Biochemist: The target is a polyketide cyclase from an unclassified Hydrogenophaga: MLIEHRITISTPPGPIFQIYADVPHWRQWDPDTRAATLDGPLAAGSRGTLTPTQGNTVPMVVTFADPARGFTVESRIPLLLRMVFEHEMTPLGPSQTEVVHRVTLSGLLSSLIGPALKRQLDAGLPVTLARLKQMAETGSPD

The starting antibody Fv, numbered sequentially along each chain, is: VH: EVQLQQSGPELVKPGASVKISCKASGYSFTFILVNWVKQSHGKSLEWIGNIFTFFGLISYNQKFKGKATLTVDKSSTTAYMELRSLTSEDSAVYYCTRLGDNSPGMAYWGQGTTLTVSS VL: DIVMTQSHKFMSTSVGDRVSITCKASQDVKNHLAWYQQKPGQSPKLLIYSADSRYTGVPDRFTGSGSGTDFTFTISSVQAEDLAVYYCQQSSGDTQTFGGGTKLEIK

Predicted structure:
């Protein structure tokens, strides 16, 4: 199961990635996240926790990060559930970036919780992307 | 070792509301998918909905939207179902369930809560 | 909603017999099917999940088979303690649904 939303942001990728890399302040652009931690930089192999605004603190691992391309985190319950959160940046021009946030769900529980998760993410991801856009664009050259 | 202990039987009047509790014991994880199931006398089982505590995700059977409200108190590992605007059609045994540790099936069931709606 | 049909509400059998209970889904549910046993005055008990997987502690005489829309639950040699109502249940759709149940009786 896959849930995907996108937005165009009027910046190059660098400023957007700086917002992503500021992990303790993710709740500023992602209202569904109350807190997040990493034991290192936003880089492949870093481990940490994610605390949603509703629900329990869960482990996460960064599986991909590139300042020009975005980052991916994974959270799982062994055998039962695997969630992959992709944050993809694609330049559209010198001051314009397409941002895609994508959630992939697999494992034995995916069919049971997928429809509810899709409803929540279809409502939440556009808001998250709009806040990310505002933060990235208002942080430009002053 | 895993137990789901439900609150006791309820005898209520039409139009009232009731809140049934389901307390989990015997395990350390708070990642649970709690289902609620209705069984009217002499009839099959009906899935009411579930709550997945990982993200606070709630799903309802459309038939029970507006009738049932599902919540969880994470600090006490207790799930709740509130039924409102009760009628005689709501008289039934209500179960809470959770999935098995390595299975998508409802492996753990509470003892059931008998609700009788009577004028 | 996906309708789950158990064609027999009652089945009579004798101890030692082989018995099969069928369940048909109105739509493809893949292998997202479970079987439950319910004895009088008790909560349902999970026997089979994912169409053909026995849950922990379930005796070998209980088996499940099928996929898609047609499913079968089999007791290879019925014992006295197997007298119960058996329900199939799908978890593929947005709303989980149960079959009407099949009551197994001894002659």
């Amino acid at each position: 199961m896959l849930i995907e939303h996108r937005i165009t942001i009027s910046t190059p990728p660098g400023p957007i990635f700086q917002i992503y890399a500021d992990v303790p302040h993710w709740r500023q652009w992602d209202p569904d996240t109350r807190a997040a931690t990493l034991d290192g930089p936003l880089a492949a192999g870093s481990r940490g926790t994610l605390t949603p605004t509703q629900g329990n603190t869960v482990p996460m691992v960064v599986t991909f990060a590139d300042p020009a391309r975005g980052f991916t985190v994974e959270s799982r319950i062994p055998l039962l559930l695997r969630m992959v959160f992709e944050h993809e940046m694609t330049p559209l021009g010198p001051s314009q970036t397409e941002v895609v946030h994508r959630v992939t769900l697999s494992g034995l529980l995916s069919s049971l919780i997928g429809p509810a998760l899709k409803r929540q993410l279809d409502a939440g991801l556009p808001v998250t992307l709009a806040r990310l856009k505002q933060m990235a664009e208002t942080g430009s050259p002053d | 070792e895993v137990q789901l202990q439900q609150s006791g039987p309820e005898l209520v009047k039409p139009g009232a509301s009731v809140k049934i509790s389901c307390k989990a014991s015997g395990y350390s994880f708070t990642f649970i998918l709690v289902n609620w199931v209705k069984q009217s006398h002499g009839k099959s089982l009906e899935w009411i909905g579930n709550i997945f505590t990982f993200f606070g995700l709630i799903s309802y059977n459309q038939k029970f939207k507006g009738k049932a409200t599902l919540t969880v108190d994470k600090s006490s590992t207790t799930a709740y179902m509130e039924l409102r605007s009760l009628t005689s059609e709501d008289s039934a045994v209500y179960y809470c369930t959770r999935l098995g540790d390595n299975s998508p099936g409802m492996a753990y069931w509470g003892q059931g809560t008998t609700l009788t709606v009577s004028s | 909603d996906i309708v789950m049909t158990q064609s027999h509400k009652f089945m009579s059998t004798s101890v030692g017999d082989r018995v099969s209970i069928t369940c048909k889904a109105s739509q493809d549910v893949k292998n997202h099917l479970a079987w439950y046993q319910q004895k009088p005055g008790q909560s349902p008990k999970l026997l089979i999940y994912s169409a053909d997987s026995r849950y922990t502690g379930v005796p070998d005489r209980f088996t499940g088979s099928g996929s898609g829309t047609d499913f079968t639950f089999t007791i290879s040699s019925v014992q006295a303690e197997d007298l119960a109502v058996y329900y199939c249940q799908q978890s593929s759709g947005d709303t989980q649904t149960f079959g009407g149940g099949t009551k197994l009786e001894i002659k």

Structural biologist: Every structure and effect described here comes from a computed prediction, not a measurement.

Biochemist: The first step combines heavy-chain p.Thr30Leu, p.Thr53Gln and p.Leu57Ser. Both threonines graze target Asn56, and the leucine rests on target Leu117 and Gln120. Is the variant affinity-enhancing, affinity-reducing or neutral?

Structural biologist: Strongly affinity-reducing, by prediction. It has no reliable pose, so there are no new contacts to interpret. Losing the leucine's hydrophobic packing may matter, but the changes can't be separated. The starting design remains the parent.

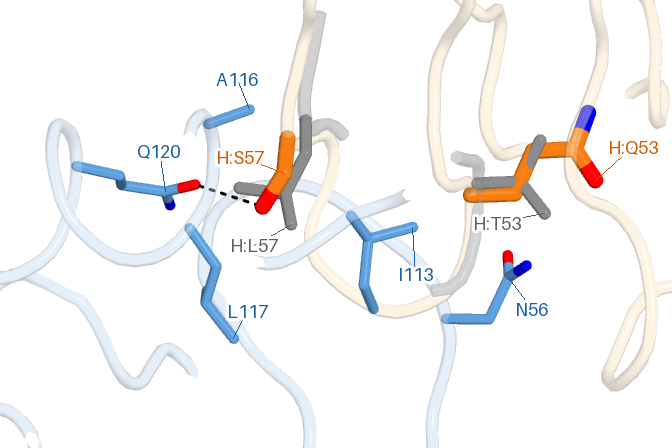
Heavy-chain p.Leu57Ser and p.Thr53Gln, with old side chains gray, new ones orange, and target Asn56, Ile113, Ala116, Leu117 and Gln120 blue. Here and below, any dashes link polar atoms that lie close in one sampled model; the text follows the consensus of the predictions, so the two can differ.

Biochemist: Next are heavy-chain p.Thr53Asn and p.Phe55Arg. The threonine brushes target Gly55 and Asn56, while the phenylalanine lies against target Pro52, Met83 and Leu117. Is this an improvement over the parent?

Structural biologist: Yes, a large predicted improvement, and both changes carry forward. Heavy-chain Asn53 sits against target Asn56 and takes over the backbone hydrogen bond to it from heavy-chain Phe54. The arginine still touches target Pro52, forms a salt bridge with target Asp32, and hydrogen-bonds to target Gln120 and the backbone of target Gln54. Its long stem and charged tip probably suit this partly polar site, though the credit belongs to the pair.

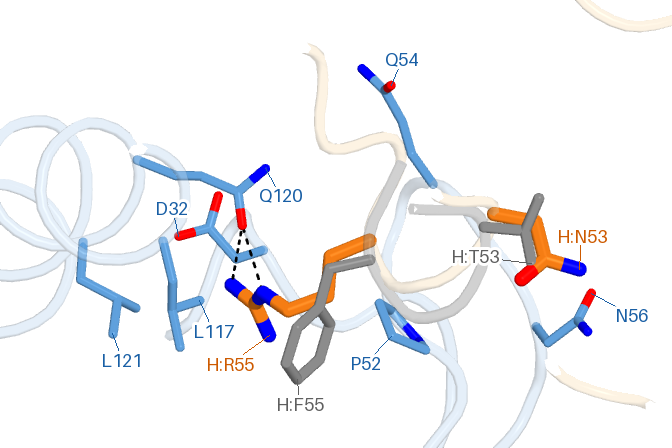
Heavy-chain p.Phe55Arg and p.Thr53Asn with target Asp32, Pro52, Gln54, Asn56 and Gln120.

Biochemist: Heavy-chain Leu57 now contacts target Ala116, Leu117 and Gln120. What does p.Leu57Val do to the strength of the complex?

Structural biologist: It weakens the modelled complex greatly, so the parent stays. Valine keeps target Ala116 and Leu117 but misses Gln120. Heavy-chain Arg55 also loses its packing against that glutamine, and heavy-chain Thr30 its hydrogen bond to target Asn56. The shorter, beta-branched side chain seems to fill the site poorly.

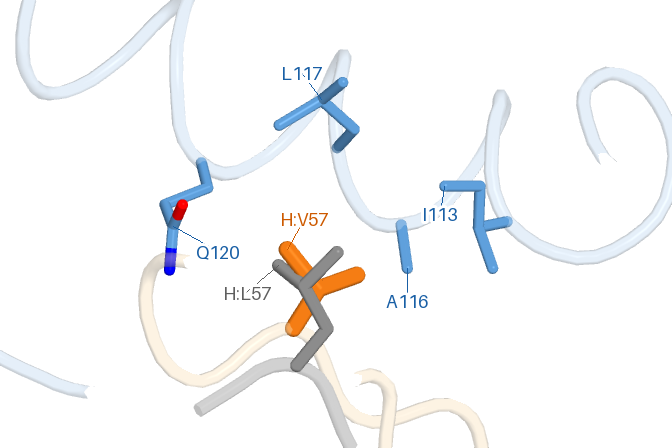
Heavy-chain p.Leu57Val beside target Ile113, Ala116, Leu117 and Gln120.

Biochemist: Take heavy-chain p.Leu57Ile, at that same site, with light-chain p.Asp94Asn, where the aspartate just reaches target Pro115 and Arg119. What happens to affinity?

Structural biologist: Predicted affinity falls, and neither change is kept. The asparagine settles against target Pro115, but isoleucine retains only target Leu117. Since isoleucine and leucine are the same size, branching may be what matters, although the light-chain change could contribute.

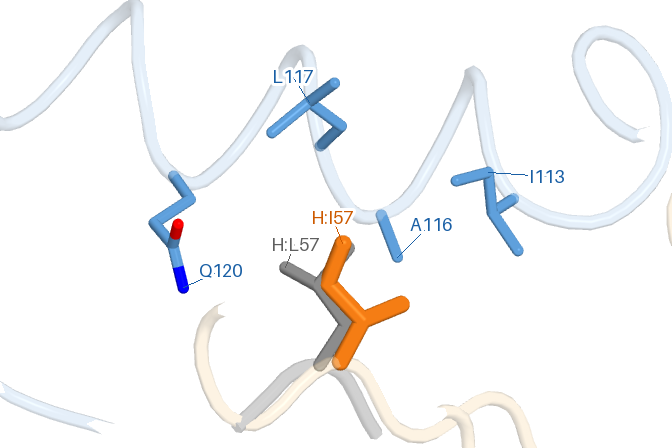
Heavy-chain p.Leu57Ile beside target Ile113, Ala116, Leu117 and Gln120.

Biochemist: How would you classify heavy-chain p.Phe31Val with light-chain p.Gly93Arg? The phenylalanine covers target Val58 and Ile77, and the glycine has no consistent partner.

Structural biologist: As sharply affinity-reducing in the prediction, so the parent stands. Valine only skims target Ile77, and arginine hardly reaches target Ser111. Removing the ring from a hydrophobic patch is a likely cost, though this step doesn't isolate it.

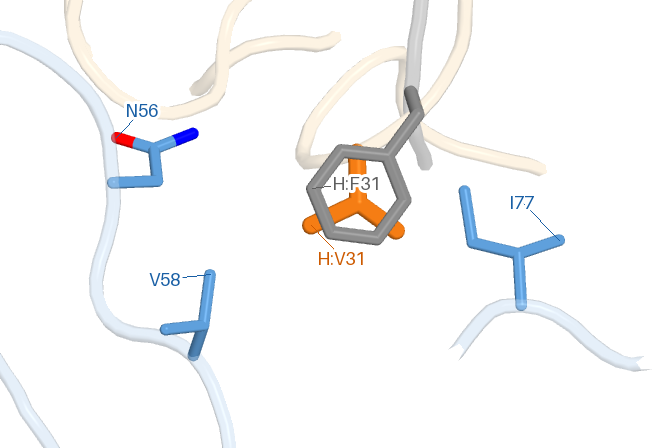
Heavy-chain p.Phe31Val with target Asn56, Val58 and Ile77.

Biochemist: Now heavy-chain p.Leu99Val and p.Asn102Glu, plus light-chain p.Asp94Glu. The leucine contacts target Leu109 and Leu112. The asparagine lightly touches target Pro78, Leu79, Leu80 and Leu108, as the aspartate does target Pro115 and Arg119. Does this beat the parent?

Structural biologist: No, it's predicted to be on par, and isn't adopted. Heavy-chain Val99 keeps only target Leu109, and heavy-chain Glu102 leans on target Leu79. Light-chain Glu94 meets target Pro115 and forms a salt bridge with target Arg119. Gains and losses may be cancelling.

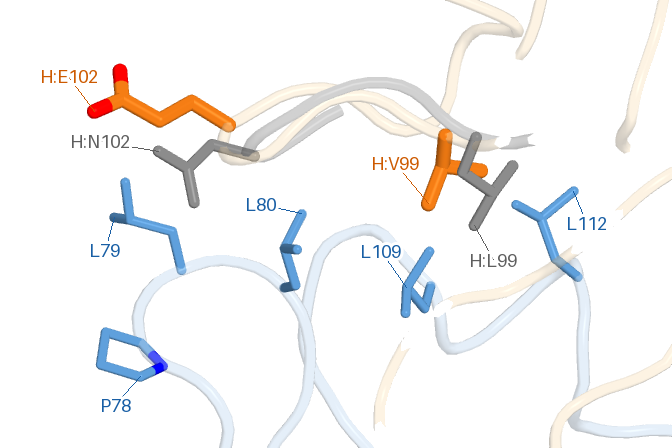
Heavy-chain p.Asn102Glu and p.Leu99Val with target Pro78, Leu79, Leu80, Leu109 and Leu112.

Biochemist: What does light-chain p.Asp94Glu alone do to the complex, given the aspartate's marginal contact with target Pro115 and Arg119?

Structural biologist: It strengthens the predicted complex and joins the parent. Glutamate again rests on target Pro115 and pairs with target Arg119, although heavy-chain Arg55 loses its backbone bond to target Gln54. The extra methylene probably brings the charge within reach. This also suggests that the two heavy-chain changes in the previous step together offset the benefit.

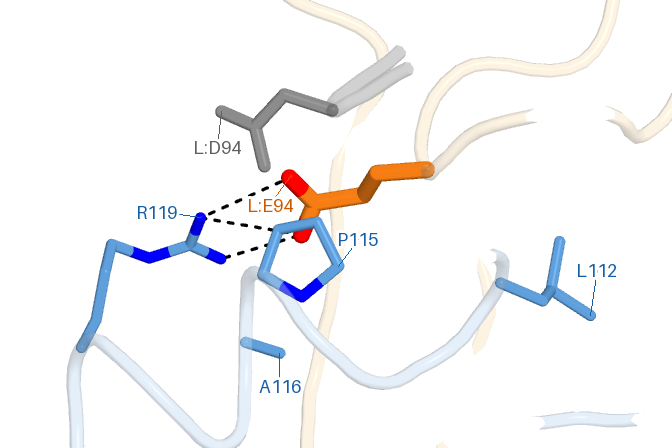
Light-chain p.Asp94Glu with target Leu112, Pro115, Ala116 and Arg119.

Biochemist: Consider heavy-chain p.Asn53Gly, p.Arg55Lys and p.Leu57Glu. The asparagine bonds to target Asn56, the arginine engages target Asp32, Pro52 and Gln120, and the leucine lies against target Ile113, Ala116, Leu117 and Gln120. What do these do to affinity?

Structural biologist: They reduce predicted affinity severely, and are dropped. No dependable pose emerges, so any explanation rests on chemistry. Lysine keeps the charge but lacks arginine's hydrogen-bonding geometry, glycine may loosen the loop, and glutamate would bring a charge to a largely hydrophobic site.

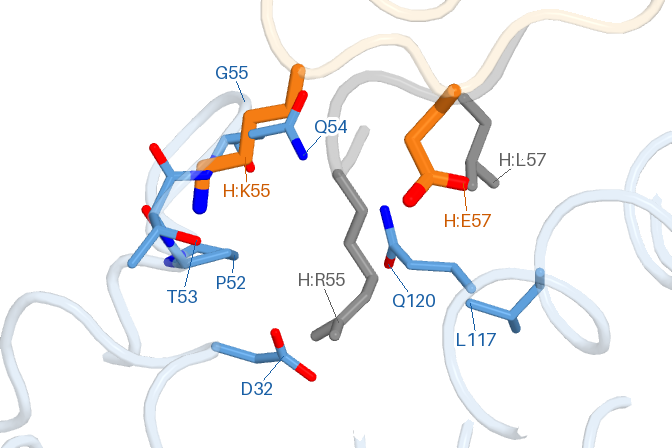
Heavy-chain p.Arg55Lys and p.Leu57Glu laid onto the parent's pose, with target Asp32, Pro52, Leu117 and Gln120.

Biochemist: How do you classify heavy-chain p.Phe31Asp, p.Arg55Gln and p.Leu99Ile together? In the parent, the phenylalanine touches target Val58 and Ile77, the arginine target Asp32, Pro52 and Gln120, and the leucine target Leu109.

Structural biologist: Strongly affinity-reducing, as computed, so the parent is unchanged. Aspartate finds no steady partner, glutamine makes only glancing contacts with no salt bridge, and isoleucine keeps target Leu109. Losing the aromatic packing and the charge pair plausibly explains it, in unknown proportions.

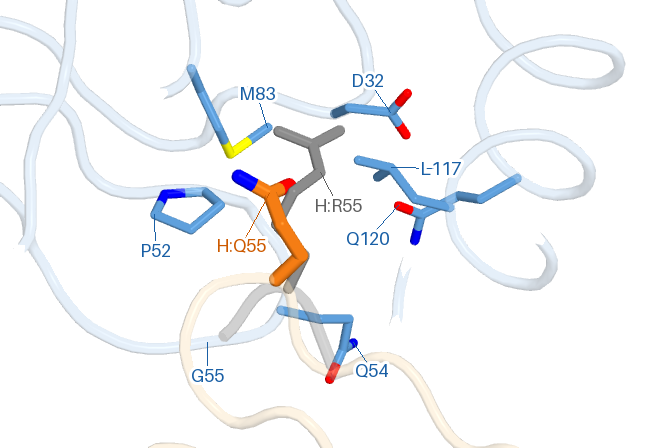
Heavy-chain p.Arg55Gln with target Asp32, Pro52, Gln54, Met83 and Gln120.

Biochemist: Next come heavy-chain p.Phe29Ser and p.Phe52Leu. The first ring has no stable target contact, and the second sits on target Leu81 and Ile113. Is the variant an improvement?

Structural biologist: No, it's a large predicted setback, and is set aside. Heavy-chain Leu52 holds only target Ile113. Despite some new contacts nearby, heavy-chain Phe31 loses target Val58 and Ile77, and heavy-chain Leu57 loses target Ile113. Heavy-chain Phe29 may support its loop from within, so replacing it could matter even without direct contact.

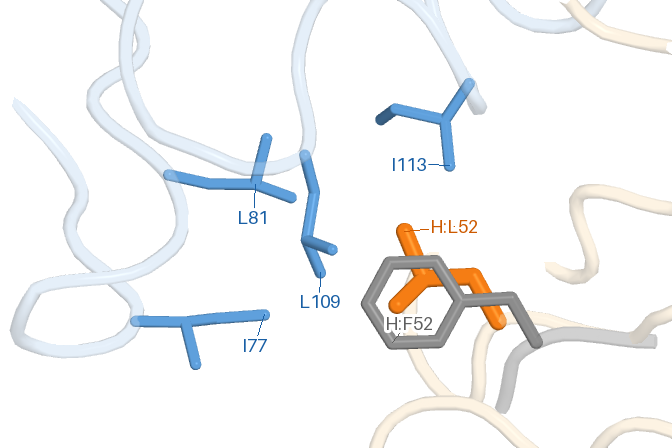
Heavy-chain p.Phe52Leu with target Ile77, Leu81, Leu109 and Ile113.

Biochemist: What about heavy-chain p.Gly56Asn and p.Ile58Thr with light-chain p.Gly93Ser? The old residues make faint contacts, respectively with target Gln54 and Gly55, Ala116 and Arg119, and Ser111 and Leu112. How does the strength of the complex respond?

Structural biologist: The modelled complex is stronger, and this becomes the parent. Heavy-chain Asn56 lies against target Gln54, heavy-chain Thr58 makes a backbone hydrogen bond to target Arg119, and heavy-chain Arg55 adds packing against target Asp32. Light-chain Ser93 remains peripheral. A closer fit of CDR-H2 seems likely, but no single change can claim the gain.

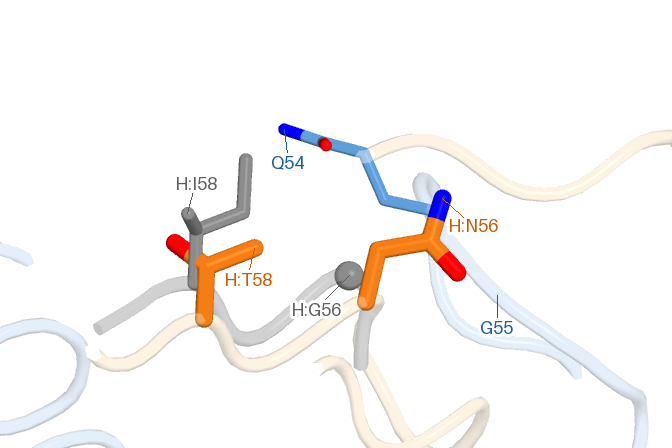
Heavy-chain p.Gly56Asn and p.Ile58Thr with target Gln54 and Gly55.

Biochemist: Heavy-chain Leu33 grazes target Leu109, Leu112 and Ile113, and heavy-chain Phe52 rests on that isoleucine. What do p.Leu33Trp and p.Phe52Ala do to affinity?

Structural biologist: They lower expected affinity greatly, and neither is retained. The antibody can't be placed with confidence, so contacts offer no explanation. Tryptophan may crowd the interface while alanine leaves a gap.

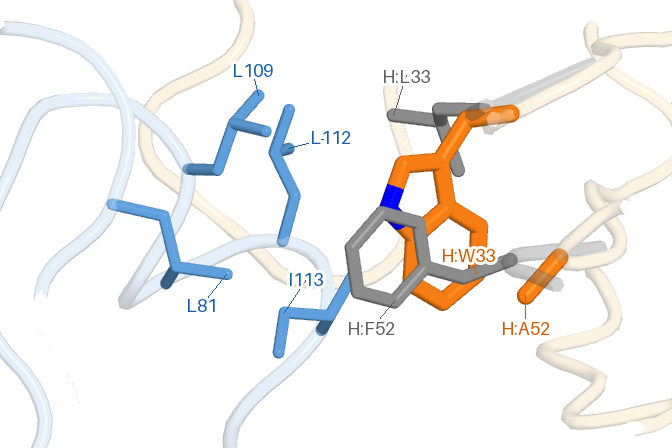
Heavy-chain p.Leu33Trp and p.Phe52Ala laid onto the parent's pose, with target Leu81, Leu109, Leu112 and Ile113.

Biochemist: Classify heavy-chain p.Arg55Leu and p.Ser59Val with light-chain p.Ser93Leu. The arginine holds target Asp32, Pro52 and Gln120. The heavy-chain serine skims target Leu112, Ala116 and Arg119, and the light-chain serine target Ser111 and Leu112.

Structural biologist: Heavily affinity-reducing by prediction, so the parent stays. Heavy-chain Leu55 keeps target Pro52 and makes a backbone bond with target Gln54, but the salt bridge and the bonds to target Gln120 vanish. The other new residues scarcely touch the target, and heavy-chain Thr58 loses its bond to target Arg119. Hydrophobic contact probably can't replace arginine's polar interactions.

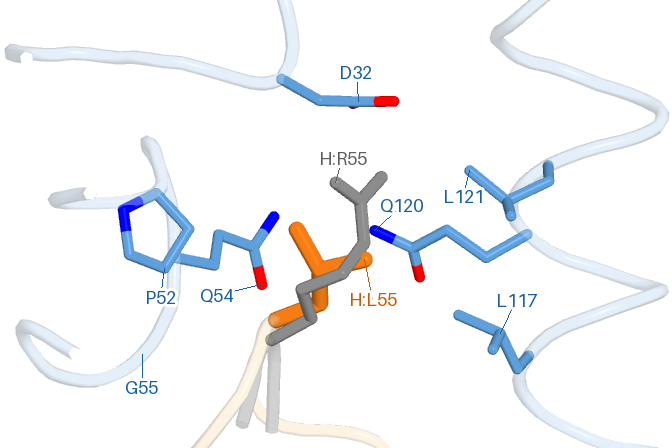
Heavy-chain p.Arg55Leu with target Asp32, Pro52, Gln54 and Gln120.

Biochemist: Heavy-chain Leu57 sits among target Ile113, Ala116, Leu117 and Gln120. Does p.Leu57Tyr improve on the parent?

Structural biologist: No, predicted binding is far worse, and leucine stays. Tyrosine keeps only target Leu117 and Gln120, while heavy-chain Arg55 loses packing against target Asp32 and a hydrogen bond to target Gln120. The ring appears to fit badly and disturb its neighbour. Taken with valine and isoleucine, this suggests a site selective for shape.

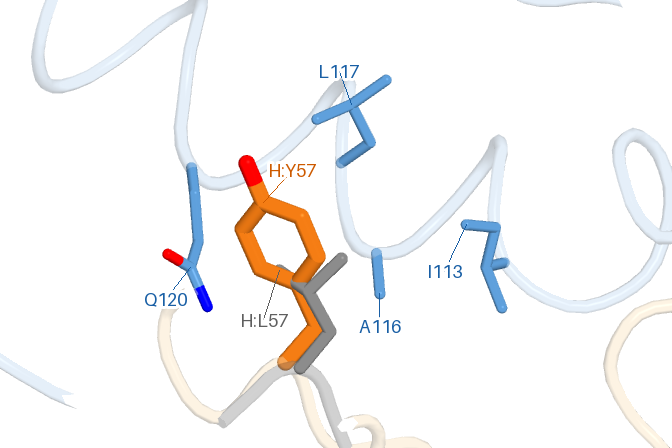
Heavy-chain p.Leu57Tyr beside target Ile113, Ala116, Leu117 and Gln120.

Biochemist: Heavy-chain Thr58 has that backbone hydrogen bond to target Arg119. What does p.Thr58Leu do to the strength of the complex?

Structural biologist: Nothing notable in the prediction, so threonine is kept. Leucine makes the same bond, presumably because it uses the backbone and either side chain allows it.

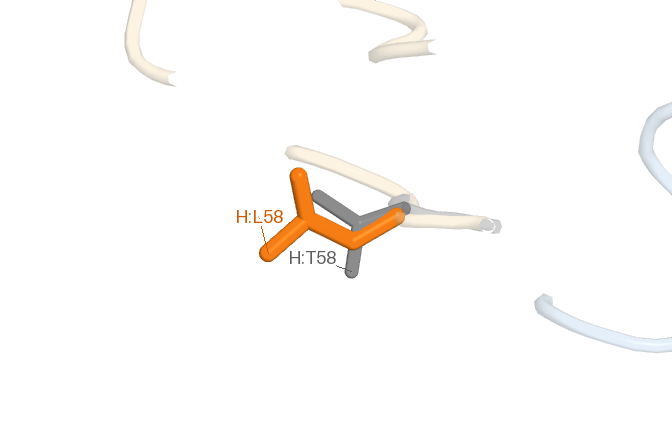
Heavy-chain p.Thr58Leu, with no target residue close enough to be drawn.

Biochemist: Which design is best overall?

Structural biologist: The one carrying heavy-chain p.Thr53Asn, p.Phe55Arg, p.Gly56Asn and p.Ile58Thr with light-chain p.Gly93Ser and p.Asp94Glu. It is predicted to bind far better than the start, with a confidently modelled interface. Its sequence is: VH: EVQLQQSGPELVKPGASVKISCKASGYSFTFILVNWVKQSHGKSLEWIGNIFNFRNLTSYNQKFKGKATLTVDKSSTTAYMELRSLTSEDSAVYYCTRLGDNSPGMAYWGQGTTLTVSS VL: DIVMTQSHKFMSTSVGDRVSITCKASQDVKNHLAWYQQKPGQSPKLLIYSADSRYTGVPDRFTGSGSGTDFTFTISSVQAEDLAVYYCQQSSSETQTFGGGTKLEIK

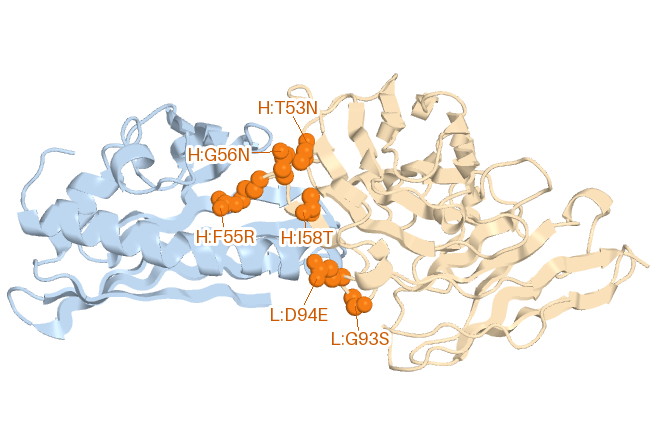
The whole final complex, with the target pale blue, the binder pale orange, and side chains that differ from the start as orange spheres.

Biochemist: So what does this target want from a binder?

Structural biologist: The predictions favor closely fitted hydrophobic contacts with complementary charges beside them. The charges are heavy-chain Arg55, reaching target Asp32 and Gln120, and light-chain Glu94, long enough to pair with target Arg119. For packing, they favor leucine at heavy-chain position 57, against the target helix from Ile113 to Gln120, and phenylalanine at heavy-chain positions 31 and 52, the first on target Val58, Pro59 and Ile77 and the second on target Ile113. Heavy-chain Asn53 and Asn56 meet the target loop from Gln54 to Asn56, while heavy-chain position 58 bonds through its backbone and accepts threonine or leucine.

The clearest things to avoid are valine and tyrosine at heavy-chain position 57, and no other replacement tried there fares well. The predictions also disfavor replacing heavy-chain Arg55 or removing the rings at heavy-chain positions 29, 31 and 52, though that evidence comes only from combined changes.